User: What is the target, and where does the binder sit?

Advisor: It is a Fusobacterium phosphatidylinositol-4-phosphate 5-kinase, possibly just one domain. The site spans strands rich in hydrophobic side chains and neighboring loops carrying several charges. Every structure and binding effect here is computed, not measured.

User: The target sequence is: MKKIFIFILLFSFNTIYAFKTNKELTEYYQKIENKLTEEIHKIPKNIDKNEIKKEKKEFREGTPELTYYRKDGYLYAFDNKTDFLKAIFKLNSAGETEGPAITYYEDEKILSTLYLSPLGKQGYWTFYYRNGNIERKCPFYNDIENGIRETFYSNGKIREKISFKDDIENGRTILYYENGNIRESYFYKNGKKDGEVIKYYPNGKIALKGKLKNDIEDGSFEYYDENGNIEKKLIFKDGKILENK

The starting minibinder, our first template, is: MLLAYLFSLKRRRRTRRERQLFRRARRLLRRARRLYRQLRRTGGNGPNSAEIRRQIEQIAAQLGLPPDVTIEELLLYSIFLEEIFIDFSDDDD

Here is the predicted structure of the unmutated complex.
């Protein structure tokens, strides 16, 4: 019972109960990010595709349409139709994916970087625009998205912060304008919007305050003009307007 | 069939139906990998192993994958499917 209870709670908070605080989880992600940064430089560069393809290919017909090769402790994945190198994965001594991985755009620019263990994705899975700027960072513990996902505009400015728990949106979400000001703030409970919602003008002043329950407007909604003066109030019940003030 | 269809869509702006199918495939892959990981934790001999295997096989069939698909293959499929999703950035709207 004790072991099952711990597993049930750890299954819901897989990483959190193994880590006593959110600080320890953040420190784990930083530790994995440091390992990725150090080890990713060891992934081969200037790939000679003909030398790779001299190896015994690992082939399974089906989807995706890729051909795999193993060489010198790495797994190489090539697109069958275009023959471009889609990805390189580090392998452990048992031949399993463990360590850094890089995926590529068709023009050989880096599309994403990640760290793998035999239990799946660990740390931040980082995606890049073709210009090299980060498009998003997704936090994983044992293949489960858990923590704050950050997304970015192509100019490098923050676009979204989304709280995930056990692969499901849970907690605060913040959307930003390109000027860095908050655009919208709201909460999720188990994948549904639930709690305070605040929307802002690009100048940083509040445009709307209200509350949602299970994705539905609930209670008082206050609307403001761009100067911060209240314009109107609406009262919602079950998503329907009860009162206009 | 589902994955084969989705991986064939590499050149054009996606329709609403294609985005819905993509989200379904993502959910199926994630669930299959969680079940496979659960199975590995027990060495394949836990009290629910037979039921977990059946669920993995059902998910594989829905994805158009063989019943003997490996967790490594599921991981690779999920990685490359997500890369396609970047091009499906659904809402500029």
């Amino acid at each position: 019972m004790k072991k099952i209870f711990i597993f049930i709670l750890l299954f819901s908070f897989n990483t959190i109960y193994a880590f006593k605080t959110n600080k320890e989880l953040t420190e784990y992600y930083q530790k994995i990010e440091n390992k990725l940064t150090e080890e990713i430089h060891k992934i081969p560069k200037n790939i000679d595709k003909n030398e790779i393809k001299k190896e015994k290919k690992e082939f399974r017909e089906g989807t995706p349409e890729l051909t795999y090769y193993r060489k010198d402790g790495y797994l190489y994945a090539f697109d069958n139709k275009t023959d471009f190198l889609k990805a390189i994965f580090k392998l452990n001594s048992a031949g399993e994916t463990e360590g850094p991985a890089i995926t590529y755009y068709e023009d050989e620019k880096i599309l994403s970087t990640l760290y793998l263990s035999p239990l799946g994705k660990q740390g931040y899975w980082t995606f890049y625009y073709r210009n090299g700027n980060i498009e998003r960072k997704c936090p994983f513990y044992n293949d489960i998205e858990n923590g704050i996902r950050e997304t970015f505009y192509s100019n490098g400015k923050i676009r979204e912060k989304i709280s995930f728990k056990d692969d499901i949106e849970n907690g605060r979400t913040i959307l930003y304008y390109e000027n860095g000001n908050i655009r919208e703030s709201y909460f999720y409970k188990n994948g549904k919007k639930d709690g305070e919602v605040i929307k802002y003008y690009p100048n940083g002043k509040i445009a709307l305050k209200g509350k949602l329950k299970n994705d539905i407007e609930d209670g008082s909604f206050e609307y403001y003009d761009e100067n911060g003066n209240i314009e109107k109030k609406l009262i919602f019940k079950d998503g329907k307007i009860l009162e206009n003030k | 069939m589902l994955l084969a269809y989705l991986f064939s869509l590499k050149r054009r702006r996606r329709t609403r139906r294609e985005r819905q199918l993509f989200r379904r495939a993502r959910r199926l892959l994630r669930r299959a990998r969680r079940l496979y990981r659960q199975l590995r934790r027990t060495g394949g001999n836990g009290p629910n192993s037979a039921e977990i295997r059946r669920q993995i096989e059902q998910i594989a069939a829905q994805l158009g994958l063989p019943p003997d698909v490996t967790i490594e293959e599921l991981l690779l499929y999920s990685i490359f499917l997500e890369e396609i999703f970047i091009d499906f950035s659904d809402d500029d709207d």

What do the binder replacements I79V and S89R do?

Advisor: Binder Ile79, in helix 4, rests against target Phe89, Leu114 and Trp125; binder Ser89 has no lasting contact. The modelled interaction gets stronger, making this the template. In a shifted pose, Val79 gives up Leu114, while Arg89 pairs with target Glu160, near Arg159. Either replacement could be responsible.

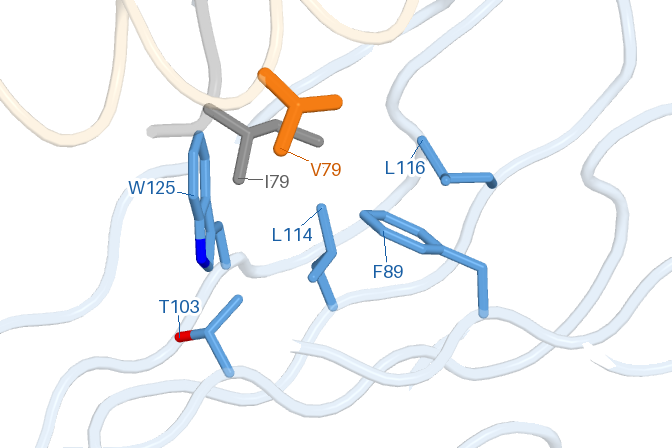
I79V near target Phe89, Leu114 and Trp125, with the old side chain gray, the new orange and target residues blue. Throughout, dashed lines are the polar contacts of just the one model drawn; the discussion ignores those that don't recur across predictions.

User: What about T70L with F88L?

Advisor: Both are binder loop positions: Thr70 grazes target Arg60, and Phe88 makes no consistent contact. The predicted effect is strongly negative, so the template stays. No reliable pose emerges, leaving the cause unclear.

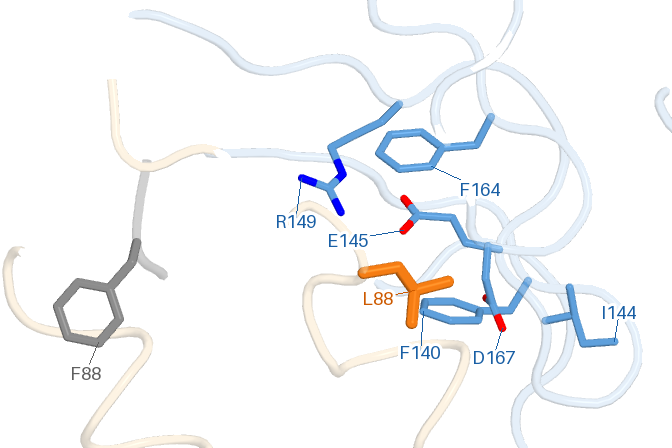
F88L overlaid on the template's pose, near target Phe140, Ile144 and Arg149.

User: And E72N with L76M?

Advisor: In helix 4, Glu72 brushes target Glu96, and Leu76 lies against target Tyr68, Leu75 and Phe89. The pair is predicted to boost binding and is carried forward. The pose moves, both new residues reach target Phe59, and Met76 keeps leucine's partners. Flexible methionine may fit better, or removing a negative charge near Glu96 may help.

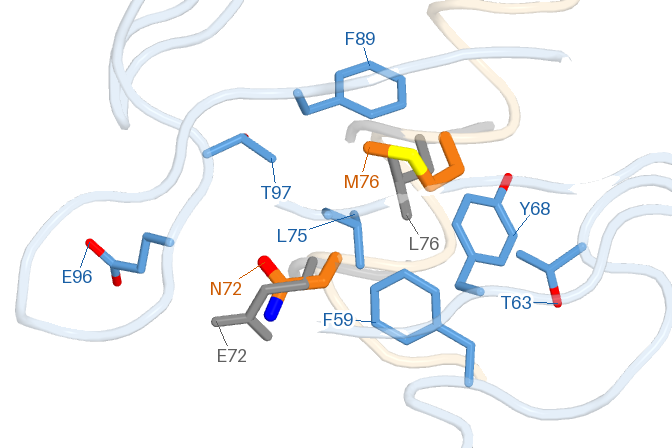
L76M and E72N with target Phe59, Tyr68, Leu75, Phe89 and Glu96.

User: How do F7S and E73F fare?

Advisor: Phe7, in helix 1, touches target Pro64; Glu73, in helix 4, contacts target Phe59 and Thr63 and forms a salt bridge with Arg60. This step is far inferior by the score and is dropped. Ser7 loses contact, Phe73 only skims target Glu61, and binder Asp68 also releases Arg60. Losing both salt bridges plausibly contributes.

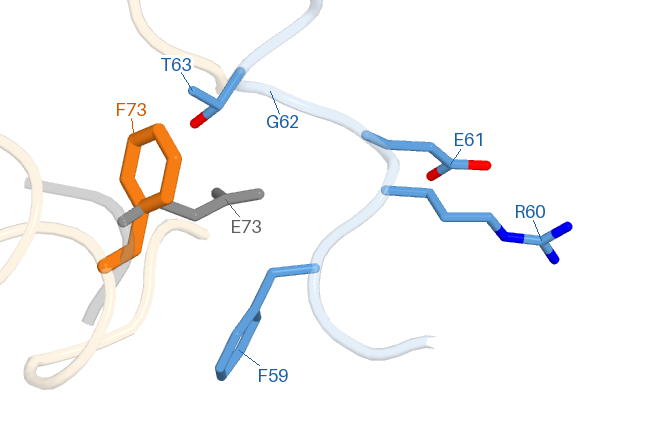
E73F beside target Phe59, Arg60 and Glu61.

User: Suppose helix 4 takes I71Y, L75V, E83D and I84A.

Advisor: Ile71 and Ile84 have no regular partners. Binder Leu75 touches target Thr97 and Leu116; Glu83 engages target Lys86, Thr103, Leu111 and Phe127. The predicted effect is positive, and all four enter the template. With the binder repositioned, Tyr71 meets target Glu96, Val75 meets Phe89 and Thr97, and Ala84 stays uninvolved. Asp83 loses the Lys86 salt bridge but still hydrogen-bonds to Thr103. Shorter side chains may seat the helix better, though no replacement is isolated.

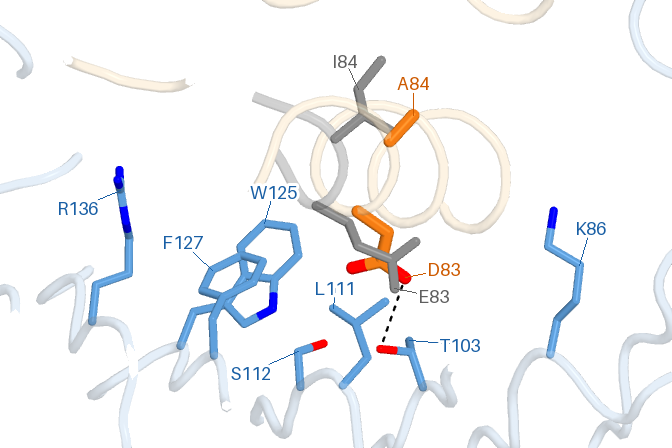
E83D and I84A near target Lys86, Thr103, Leu111 and Phe127.

User: What happens with I86A and D87G?

Advisor: In the binder's tail, Ile86 leans on target Phe127, while Asp87 has no stable partner. Predicted binding is essentially unchanged, and the template stands. Ala86 still reaches Phe127 and Gly87 adds no contact, suggesting that neither original side chain is essential.

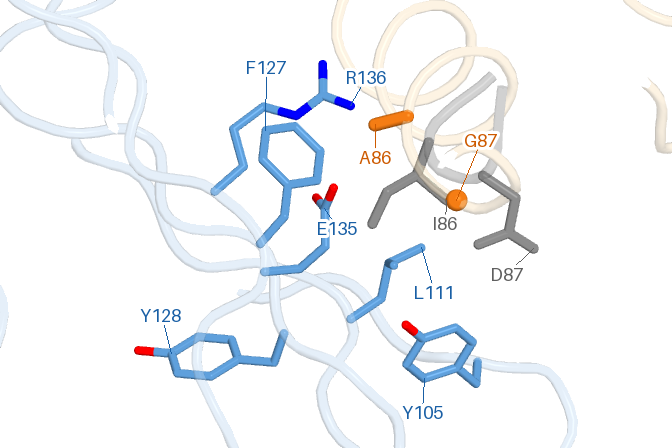
I86A and D87G near target Tyr105, Leu111 and Phe127.

User: And D68Y, E73T, V79I and I86N together?

Advisor: Binder Asp68 and Glu73 both pair with target Arg60, and Glu73 also contacts Leu66 and Tyr68. Val79 touches target Phe89 and Trp125, and Ile86 touches Phe127. The modelled interaction gets much weaker, so none is kept. The pose shifts: the new tyrosine grazes target Glu61, Thr73 disengages, Ile79 regains Leu114, and Asn86 hydrogen-bonds to Arg136. Stripping Arg60 of both acidic partners is a likely cost.

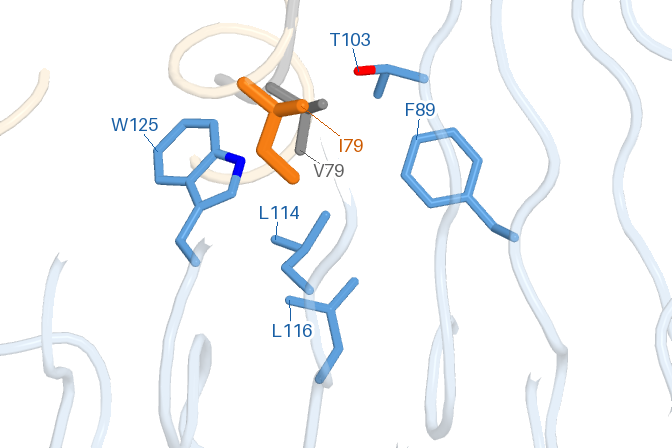
V79I among target Phe89, Leu114 and Trp125.

User: What about reversing two replacements, with V75L and D83E?

Advisor: Val75 sits against target Phe89 and Thr97, and Asp83 against Thr103 and Leu111. The reversal is predicted to diminish binding and is set aside. Binder Leu75 adds target Leu116, and Glu83 recovers Lys86, but the Thr103 hydrogen bond disappears as the pose moves. The shorter pair seems to fit better, though their separate roles remain unresolved.

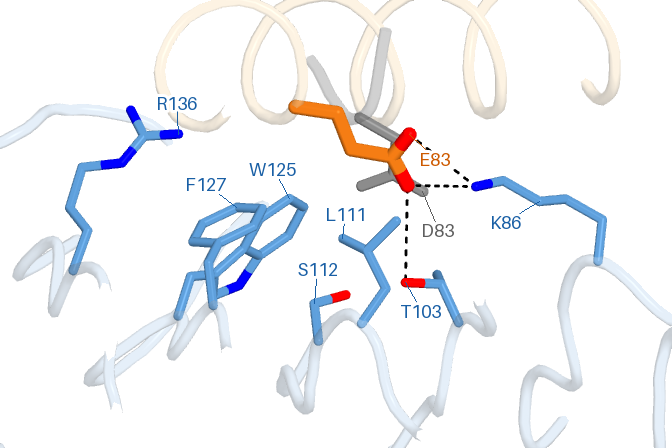
D83E near target Lys86, Thr103, Leu111 and Phe127.

User: How about L3Y with M76Y?

Advisor: Leu3, in helix 1, brushes target Thr63; Met76 nestles among target Leu66, Tyr68, Leu75 and Phe89. By the score this is greatly inferior, and the template holds. Tyr3 reaches target Pro64, but Tyr76 loses Leu66, and binder Asn72 loses target Leu75 and Thr97. A rigid ring may suit this hydrophobic patch poorly.

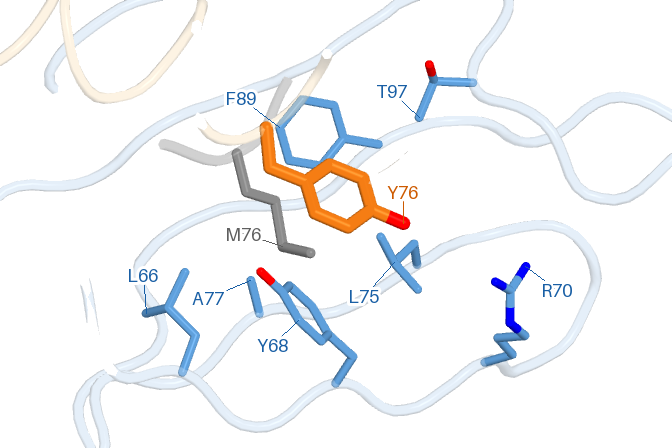
M76Y among target Leu66, Tyr68, Leu75 and Phe89.

User: And A4N with M76F?

Advisor: Ala4 touches target Thr63, with a hydrogen bond between their backbones; Met76 occupies the same patch. Again the predicted effect is strongly negative, and neither is adopted. Asn4 still hydrogen-bonds to Thr63, while Phe76 repeats tyrosine's losses. That implicates the ring rather than the hydroxyl, although each ring comes with another replacement.

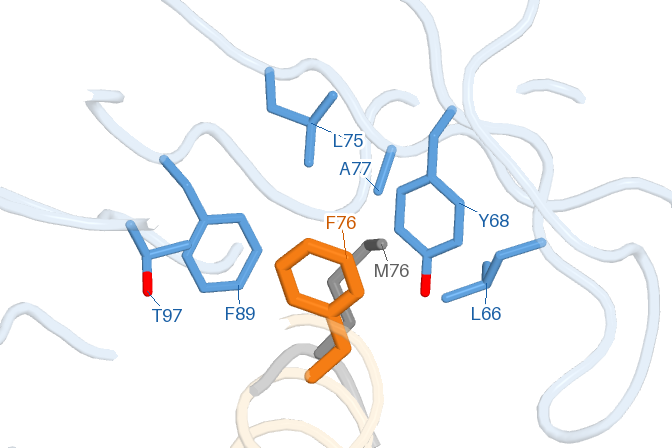
M76F among target Leu66, Tyr68, Leu75 and Phe89.

User: What do R30Y and P66A do?

Advisor: Arg30, in helix 2, forms a salt bridge with target Asp167, and the binder's loop residue Pro66 rests on target Arg60. The modelled interaction gets weaker, leaving the template in place. Tyr30 lies against target Asp143 and Ile144, and Ala66 scarcely reaches Arg60. The lost charge pair or a looser loop could explain it.

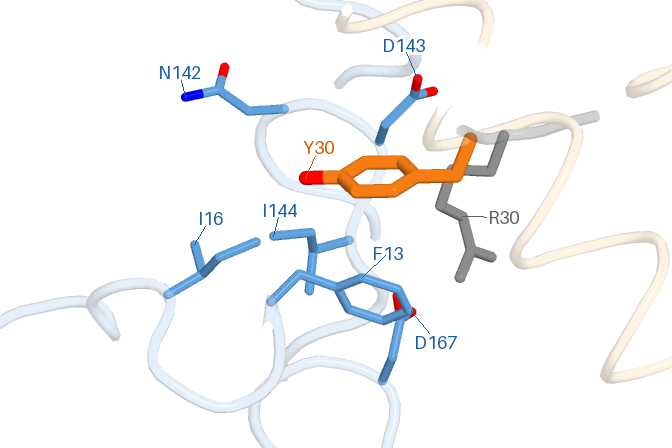
R30Y near target Asp143, Ile144 and Asp167.

User: And Y71F with E82I?

Advisor: In helix 4, Tyr71 contacts target Glu96, and Glu82 contacts Trp125. The score is about level, so the template remains. Both contacts survive and Ile82 adds target Phe127, but binder Asp83 loses its hydrogen bond to Thr103. Gains and losses may cancel.

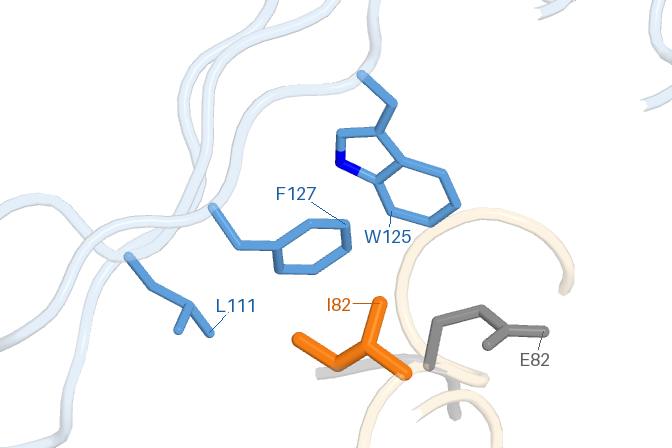
E82I beside target Leu111, Trp125 and Phe127.

User: What comes of R37F and L65D?

Advisor: Arg37, in helix 2, touches target Leu119 and pairs with Asp143; binder Leu65, in a loop, has no persistent contact. These are predicted to diminish binding and are discarded. Phe37 covers target Pro118 and Leu119, and Asp65 skims Thr63. The added packing may not repay the lost salt bridge.

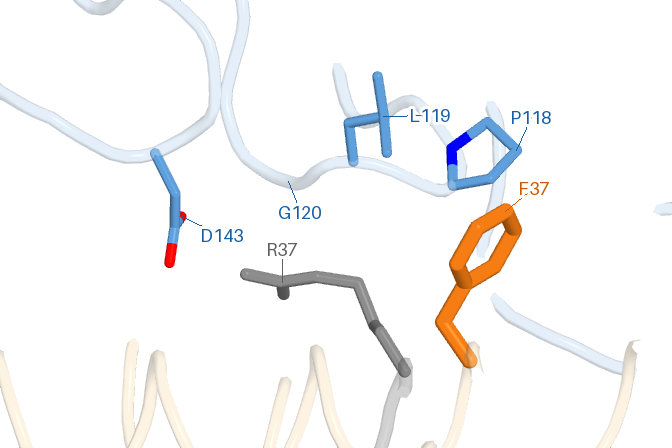
R37F near target Pro118, Leu119 and Asp143.

User: How do R33N and E73Y compare?

Advisor: Arg33, in helix 2, pairs with target Asp143, close to the like-charged Lys121. Glu73 engages target Arg60, Leu66 and Tyr68. The modelled interaction gets far weaker, and the template is retained. In an altered pose, Asn33 hardly reaches Asp143, and Tyr73 keeps only Arg60. It hydrogen-bonds there, but a neutral group probably cannot match glutamate's charge.

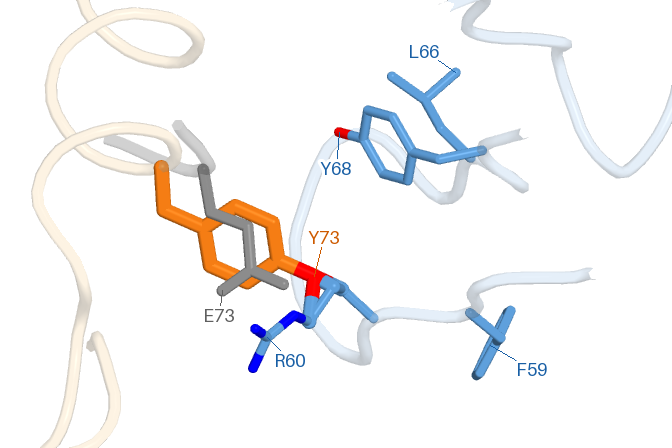
E73Y beside target Arg60, Leu66 and Tyr68.

User: And V75Q with D90E?

Advisor: Val75 contacts target Phe89 and Thr97, while Asp90, in the binder's tail, pairs with target Arg149. The predicted effect is negative, so neither is kept. Gln75 leaves Phe89 and only brushes target Thr97, Leu116 and Ser117; Glu90 loses the salt bridge. Both new side chains may be too long.

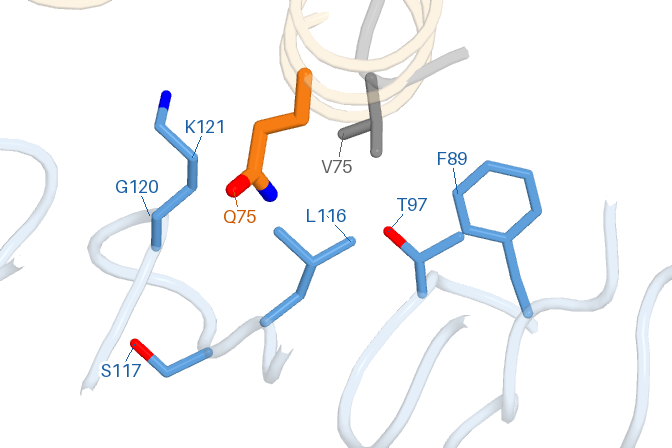
V75Q near target Phe89, Thr97, Leu116 and Ser117.

User: Which design is best overall?

Advisor: The template from the fifth step, carrying I71Y, E72N, L75V, L76M, I79V, E83D, I84A and S89R. It is far superior to the start by the score, with a confidently predicted interface.

Its sequence is: MLLAYLFSLKRRRRTRRERQLFRRARRLLRRARRLYRQLRRTGGNGPNSAEIRRQIEQIAAQLGLPPDVTYNELVMYSVFLEDAFIDFRDDDD

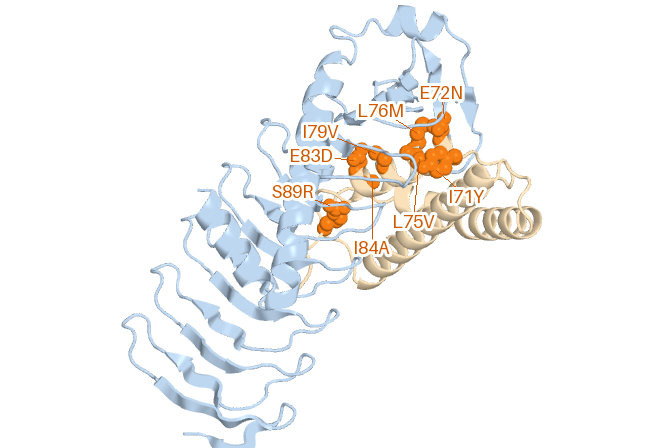
The final complex, with the target pale blue, the binder pale orange and changed side chains as orange spheres.

User: What does this target want from a binder?

Advisor: The predictions favor helix 4 lying across the hydrophobic strands. On the binder, that means flexible Met76 against target Leu66, Tyr68, Leu75 and Phe89, compact Val75 and Val79 against Phe89, and short, acidic Asp83 at Thr103. Binder Asn72 hydrogen-bonds to the target backbone at Gly95 and Thr97, and Phe80, never varied, covers target Leu66 and Ala87.

Around that core, they favor complementary charges: binder Asp68 and Glu73 for target Arg60, binder Asp90 for Arg149, and binder Arg30, Arg33 and Arg37 for Asp167 and Asp143. Binder positions 82, 86 and 87 appear more tolerant.

They disfavor rings at binder position 76, longer side chains at 75, and uncharged residues at 73. Since replacements always come in groups, each single-position preference remains an inference.